Side-chain replacements in a minibinder against a Lactobacillaceae RNA polymerase sigma factor

The target is an RNA polymerase sigma factor from Lactobacillaceae, or possibly one domain of it.

Target sequence: MELRGYLIKRGASLEVAEDIVQDTFMKVLEMELVLPPEKLRPYLYRIVWSTYIDWCRRENRWEQLVNEALGPNLETTSFPTSPFLIELTGSLRRLRPHEQQLLVYRYHQRWSMRRIARVLGTSPAAVKMRLQRLQRKLRKYLEED

Starting binder sequence: NNLSPEKEALIDAAVTVEDHIEFLENLMKFAKEDGDEEKYQYFKEHYEKKEELLKKLEELIQQ

In silico complex, binder last:
């Protein structure tokens, strides 16, 4: 399967490409999509590319948020141009210390899933699930205000 | 902040189903761009089942 190489040639790191391709095949299996390989394969190339672009966009957004709210210099713009930034900073600070540290590892220090997993004594898949859970938890906090 | 283990499991399931929905939306979009009505309907049927499942999960999370 050449989906990994496809993403790498287009700028994805090996780790990110492996993660996206693995998740894509897991989704195909979990959803029990039954199509001839020659008919499914072109869709898989388009889907891994779309997924990578969306991932870059989400990662950039999260890096900005975490650096502003949880970075070492949290005395960022204390005169915010938007009440949204104040509420988001407060929501991030209400997370448990180890949850905040996970976001700092990932988005401020830009550690790989593998490096975080090693430090936490868990698997990269478990780190990914914890990050997704935190992101959803924060979305719910923001929707409640 | 204080999520029960049961509510955490429901949220994990909802995250997974949301990922499936996004995947299927992209497949439907690509099938539509290609004019492949048979594949579009195939993906749409899976999409509708996942949307029903997500609604049920969200109701359970709200309890």
């Amino acid at each position: 399967m050449e989906l990994r190489g496809y993403l790498i040639k287009r700028g994805a790191s090996l780790e990110v490409a492996e993660d996206i391709v693995q998740d894509t095949f897991m989704k195909v299996l979990e959803m029990e999509l039954v199509l001839p390989p020659e008919k499914l394969r072109p869709y898989l190339y388009r889907i891994v590319w779309s997924t990578y672009i969306d991932w870059c966009r989400r990662e950039n957004r999260w890096e900005q948020l975490v650096n502003e709210a949880l970075g070492p210099n949290l005395e960022t713009t204390s005169f915010p141009t938007s009440p949204f930034l104040i509420e988001l900073t407060g929501s991030l600070r209400r997370l448990r210390p180890h949850e905040q540290q996970l976001l700092v590892y990932r988005y401020h220090q830009r550690w790989s899933m593998r490096r975080i997993a090693r430090v936490l004594g868990t698997s990269p898949a478990a780190v990914k699930m914890r990050l997704q859970r935190l992101q959803r938890k924060l979305r719910k906090y923001l929707e409640e205000d | 902040n204080n999520l029960s283990p049961e509510k955490e499991a429901l949220i994990d399931a909802a995250v997974t189903v949301e990922d499936h929905i996004e995947f299927l939306e992209n497949l439907m979009k690509f099938a539509k761009e290609d004019g492949d009505e048979e594949k579009y309907q195939y993906f749409k049927e899976h999409y509708e089942k996942k949307e029903e499942l997500l609604k049920k999960l969200e109701e359970l999370i709200q309890q």

All structures and binding outcomes described here are computed predictions, with no measurements behind them.

Mutant 1 makes the replacement Glu45→Lys in the starting binder and is predicted to leave binding about the same. Neither side chain, on the second helix, touches the target steadily, which may be why the charge reversal is tolerated. The starting design remains the running best.

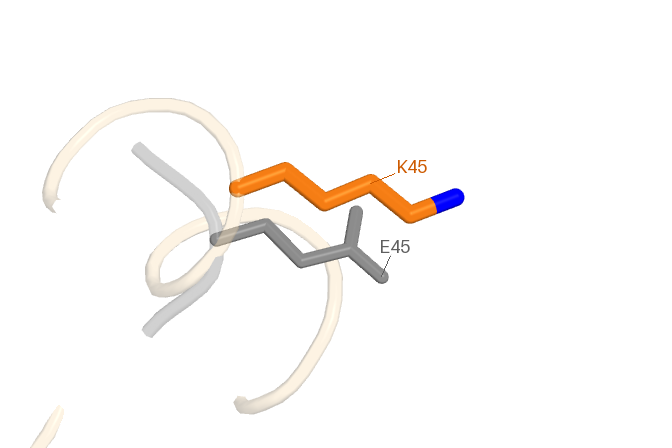
Glu45→Lys, with the old side chain gray and the new one orange; target residues, blue in close-ups, are too distant to appear here. Only one of the repeated predictions is pictured each time, with dashes for its possible hydrogen bonds; the discussion ignores those that don't recur across predictions.

Mutant 2 combines Leu27→Tyr, Phe30→Pro, Ala31→Met and Tyr42→Trp, and is expected to reduce affinity greatly. Originally, binder residues 27, 30 and 31 on the first helix all meet target Tyr43, while binder Tyr42 contacts target Val34 and Leu35. The mutant cannot be placed reliably on the target. Proline may disturb the helix and the larger side chains may crowd the site, but these effects cannot be separated.

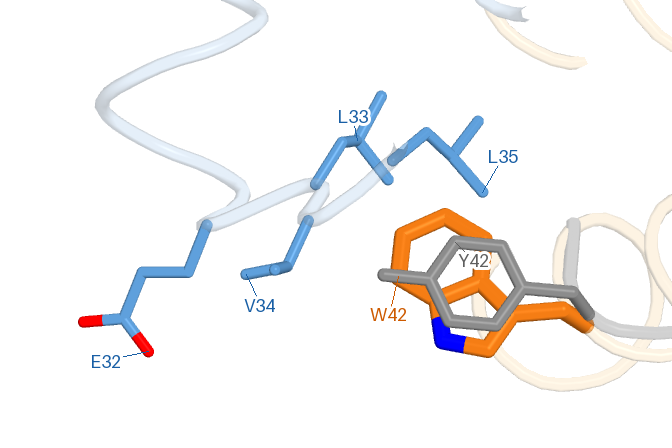
Tyr42→Trp overlaid on the earlier pose, with target Glu32, Leu33, Val34 and Leu35.

In mutant 3, Phe23→Asp, Leu27→Asn, Phe30→Met and Asp34→Val are predicted to weaken binding severely. Binder Phe23 normally lies against target Thr24, Lys27, Val28, Met31 and Ile47, and binder Asp34 pairs with target Arg46. No dependable complex emerges. A plausible cause is the cost of burying charged and polar groups against a largely hydrophobic surface.

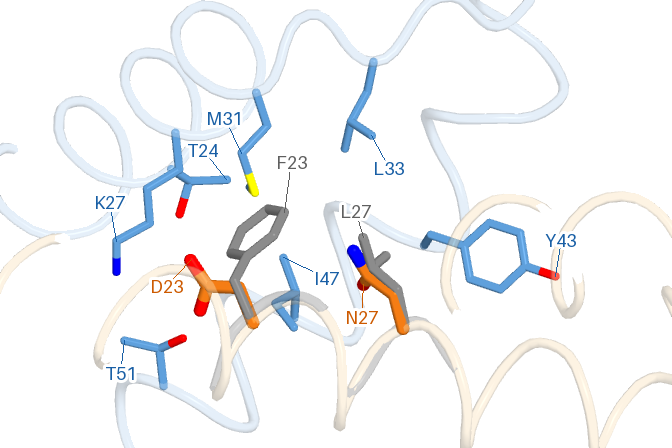
Phe23→Asp and Leu27→Asn overlaid on the earlier pose, near target Lys27, Met31, Tyr43 and Ile47.

Mutant 4 carries only Lys50→Ala, which is predicted to be very harmful. The lysine, on the second helix, merely grazes target Met31, yet the mutant has no well-defined placement. The contacts do not explain so large an effect.

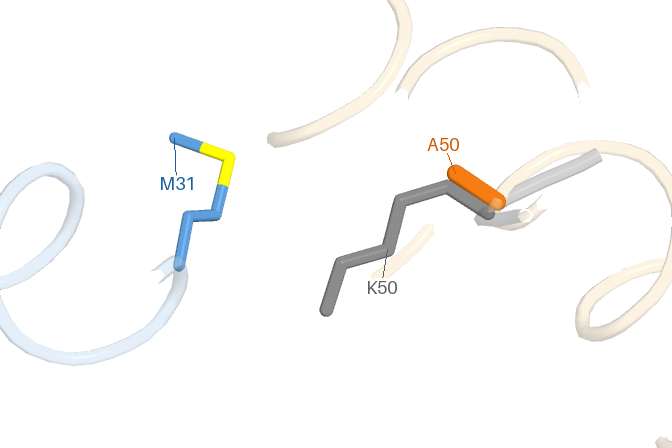
Lys50→Ala overlaid on the earlier pose, with target Met31.

Mutant 5 introduces Thr16→Met, Asn26→Met and Lys39→Leu, and is predicted to strengthen binding. Binder Lys39 sat close to the target's own Lys39; leucine removes that like-charge pairing and rests against target Tyr43. Binder Asp36 now forms a salt bridge with target Lys39, and binder Asp34 a hydrogen bond with target Tyr43. Binder Met16 reaches target Met129, while Met26 meets target Ile47 more loosely than asparagine did. Relief of repulsion may contribute, although no replacement is tested alone. This becomes the running best.

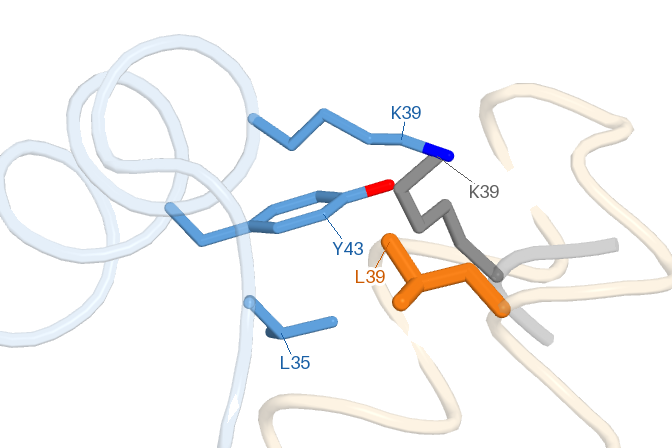
Binder Lys39→Leu, with target Leu35, Lys39 and Tyr43.

Little change in affinity is expected from mutant 6, with Asp12→Glu, Ala14→Val and Phe43→Ile. Binder residue 12 trades its salt bridge with target Arg133 for packing against target Met129, and Val14 gains contact with target Arg136. Binder residue 43 shifts from target Leu35 and Tyr43 to Leu33. Gains and losses may cancel, and the replacements are not kept.

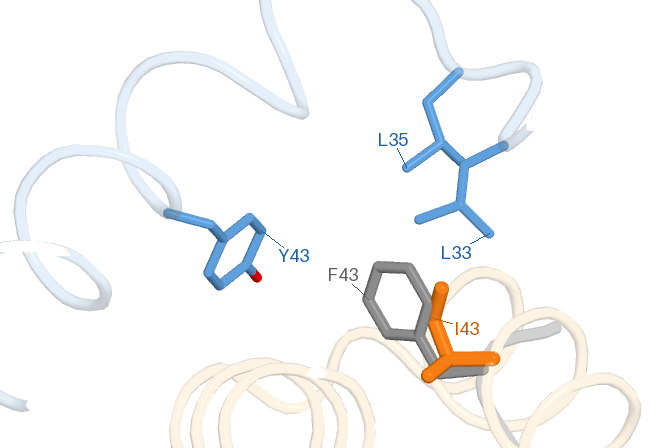
Binder Phe43→Ile, with target Leu33, Leu35 and Tyr43.

Mutant 7, bearing Glu8→Lys, Asp19→Thr, Phe30→Asp and Ala31→Trp, is predicted to weaken binding sharply. Its bound arrangement is uncertain, so only the old contacts offer clues. Binder Glu8 paired with target Arg133, which lysine would tend to repel. Binder Phe30 covered target Tyr43, Arg46 and Ile47, packing that a small, charged aspartate is unlikely to reproduce.

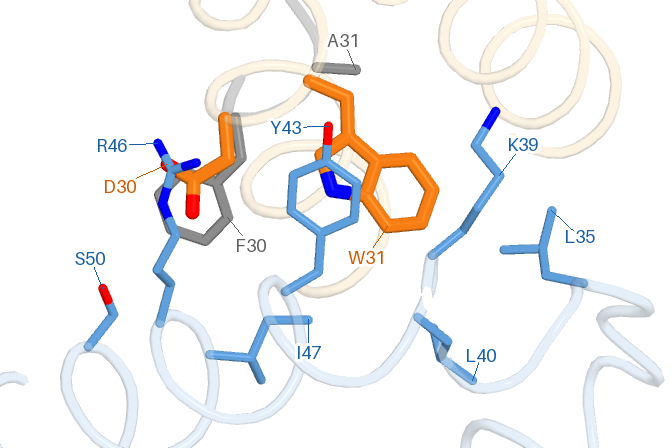
Phe30→Asp and Ala31→Trp overlaid on the earlier pose, near target Lys39, Tyr43, Arg46 and Ile47.

In mutant 8, Glu8→Gln, Glu22→Asp, Met26→Pro and Leu39→Ile are together predicted to be harmless. Binder Ile39 contacts target Leu35 and Tyr43, and Pro26 sits against target Ile47, despite proline's usual cost in a helix. This packing may offset the lost salt bridges of binder residues 8 and 36 and the lost hydrogen bond of binder Asp34. Mutant 5 remains the running best.

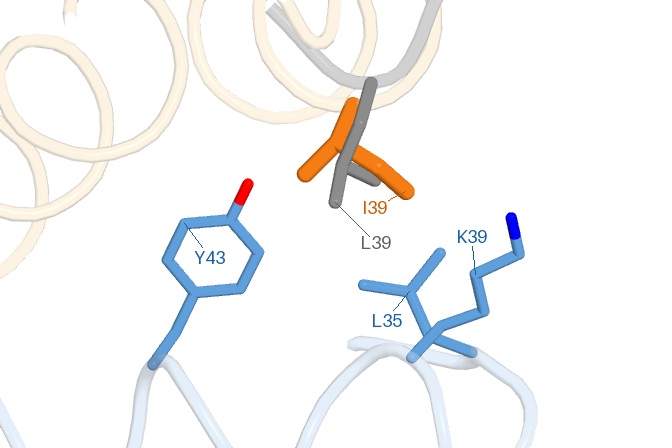
Binder Leu39→Ile, with target Leu35, Lys39 and Tyr43.

Mutant 9, Leu3→Gly, is expected to have little effect on affinity. The leucine, in the binder's N-terminal loop, has no lasting target contact, and glycine only brushes target Arg96. Binder Asp19 loses its packing with target Lys27 at no evident cost. The replacement is not retained.

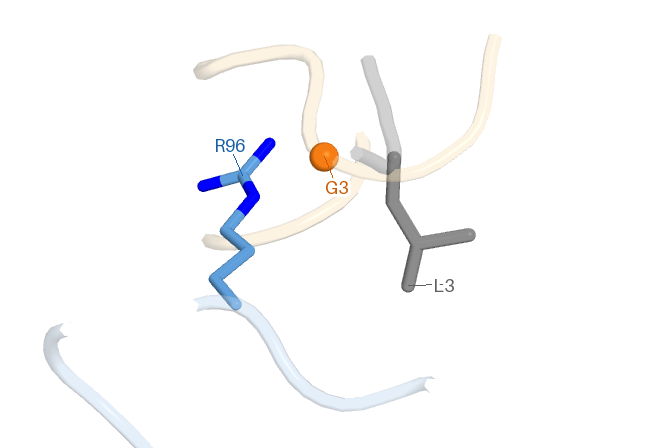
Leu3→Gly, with target Arg96.

Mutant 10 joins Glu18→Asp, Met26→Ile and Asp34→Ala, and is expected to reduce affinity. Binder Asp18 preserves the salt bridge with target Arg136, and Ile26 lies against target Ile47, while binder Asp19 again loses its packing. Ala34 gives up both the hydrogen bond to target Tyr43 and the salt bridge to target Arg46, a plausible but unproven cause.

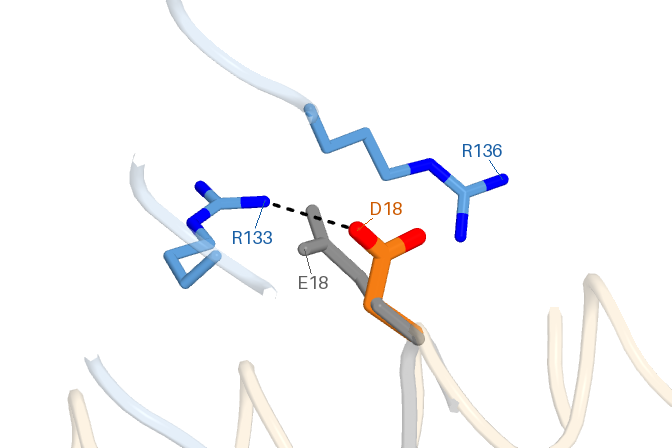
Glu18→Asp, with the old binder overlaid on the new pose, beside target Arg133 and Arg136.

Phe43→Leu alone, in mutant 11, is predicted to be neutral. The ring contacted target Leu35 and Tyr43, whereas leucine only skims target Leu33. New contacts elsewhere, including binder Leu24 with target Leu33, may compensate. The running best keeps its phenylalanine.

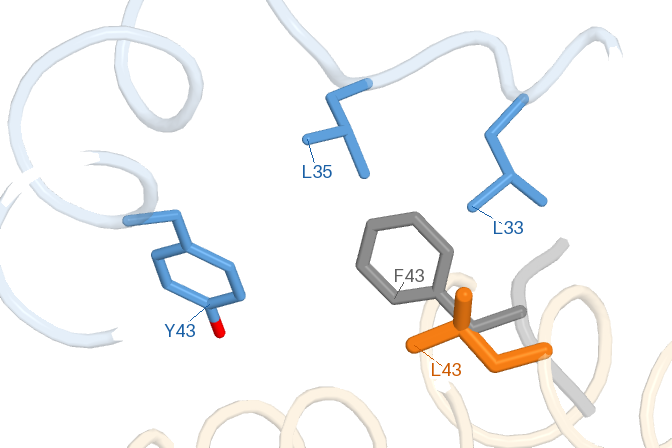
Binder Phe43→Leu, with target Leu33, Leu35 and Tyr43.

Mutant 12 carries Met26→Asp, Lys49→Ile and Glu52→Lys, and predicted binding is about the same. Binder residue 26 touches the target only lightly before and after, and residues 49 and 52 make no steady contact, which may account for the tolerance. Binder Glu18 also loses its salbridge to target Arg136 without apparent penalty. None is carried forward.

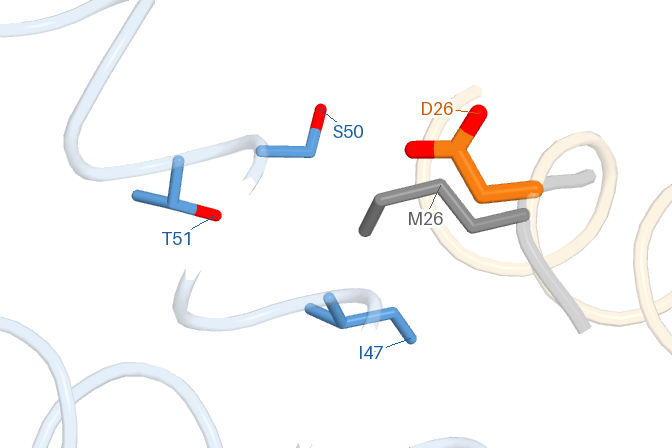
Met26→Asp, with target Ile47, Ser50 and Thr51.

In mutant 13, Phe30→Tyr, Asp36→Gln and Glu58→Gln are predicted to be strongly harmful. No trustworthy complex is obtained. Tyrosine adds a hydroxyl where the ring met target Tyr43, Arg46 and Ile47, and Gln36 lacks the charge that paired with target Lys39. Either could matter; binder Glu58 had no steady partner on the target.

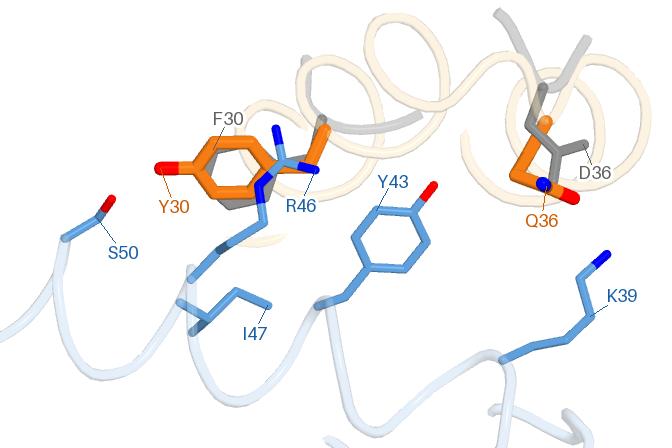
Phe30→Tyr and Asp36→Gln overlaid on the earlier pose, near target Lys39, Tyr43, Arg46 and Ile47.

Mutant 14, Asp34→Asn, is predicted to be harmless. The amide keeps the hydrogen bond to target Tyr43 but loses the salt bridge to target Arg46, suggesting that a polar group can suffice here without a charge. Aspartate stays in the running best.

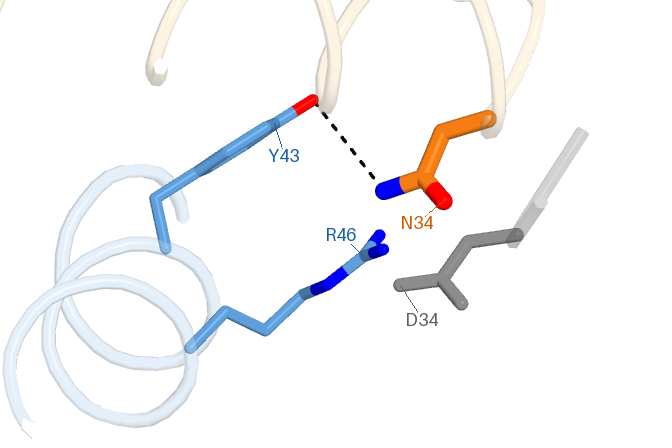
Asp34→Asn, with target Tyr43 and Arg46.

Mutant 15, Tyr42→Met, is expected to enhance affinity. The tyrosine, on the second helix, hydrogen-bonded to the backbone of target Val34 and leaned on target Leu35; methionine scarcely reaches Val34. Elsewhere, binder Glu18 gains a salt bridge with target Arg139, and binder Met26 and Lys50 settle against target Ser50 and Met31, respectively. The slimmer, flexible side chain may let the whole binder seat better. This becomes the running best.

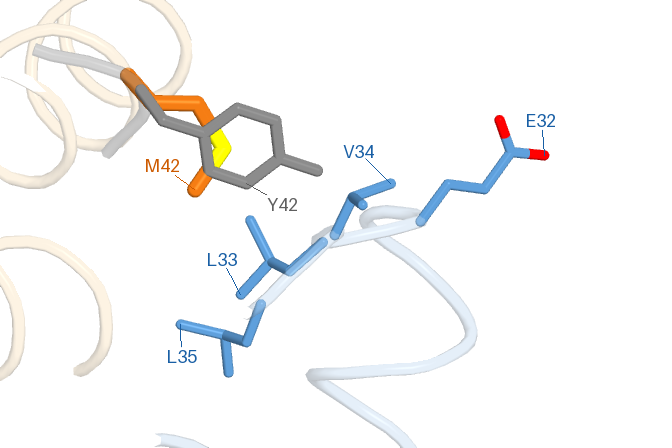
Tyr42→Met, with target Glu32, Leu33, Val34 and Leu35.

Mutant 16 adds Asn2→Gly, Val15→Ile, Glu22→Asp and Leu53→Glu, and is predicted to strengthen binding. On the first helix, Val15 contacted target Met129 and Gln132, whereas Ile15 spans target Gln132, Arg133 and Arg136, perhaps suiting the aliphatic stems of those side chains. The other replaced positions make little or no target contact, so Ile15 is the likeliest contributor, though it is not tested alone. All four are kept.

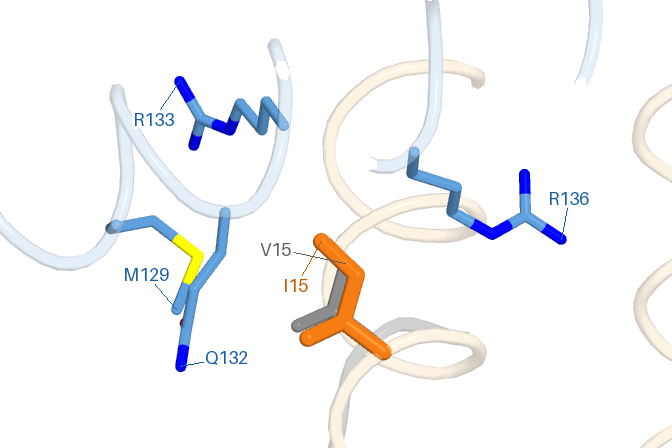
Val15→Ile, with target Met129, Gln132, Arg133 and Arg136.

Mutant 16 is the best design overall and is predicted to bind far better than the start. It carries Asn2→Gly, Val15→Ile, Thr16→Met, Glu22→Asp, Asn26→Met, Lys39→Leu, Tyr42→Met and Leu53→Glu.

Final binder sequence: NGLSPEKEALIDAAIMVEDHIDFLEMLMKFAKEDGDEELYQMFKEHYEKKEEELKKLEELIQQ

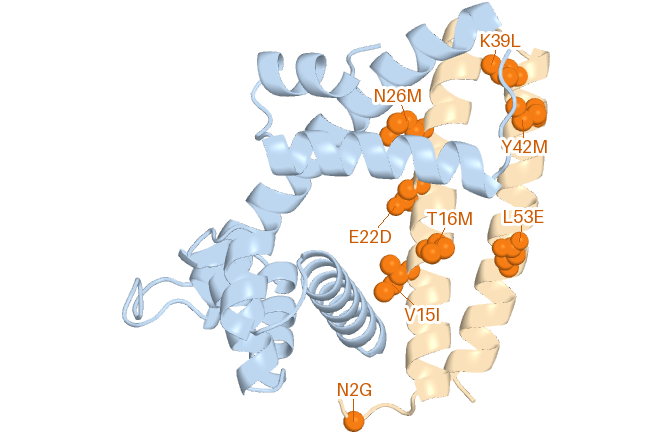
The whole final complex, with the target pale blue, the binder pale orange and side chains that differ from the start as orange spheres.

The predictions favor a hydrophobic face on the binder's first helix, where Phe23, Leu24, Leu27 and Phe30 cover the target surface formed by Met31, Leu33, Tyr43 and Ile47. Around it they favor isoleucine at binder position 15 and an aliphatic residue at 39, both introduced alongside other replacements, and methionine over tyrosine at 42. Acidic binder residues 12, 18, 19, 33, 34, 36 and 58 complement the target's arginines and lysines, although several of these salt bridges appear dispensable. Binder position 26 accepts varied side chains, 43 accepts smaller hydrophobic ones, and 34 seems best kept polar.

The predictions argue against putting polar groups on the hydrophobic face, placing positive charge beside target Lys39, or trimming binder Lys50 to alanine. They also favor leaving binder Phe30 alone: every mutant that changes it is predicted to bind far more weakly, though each carries other replacements too.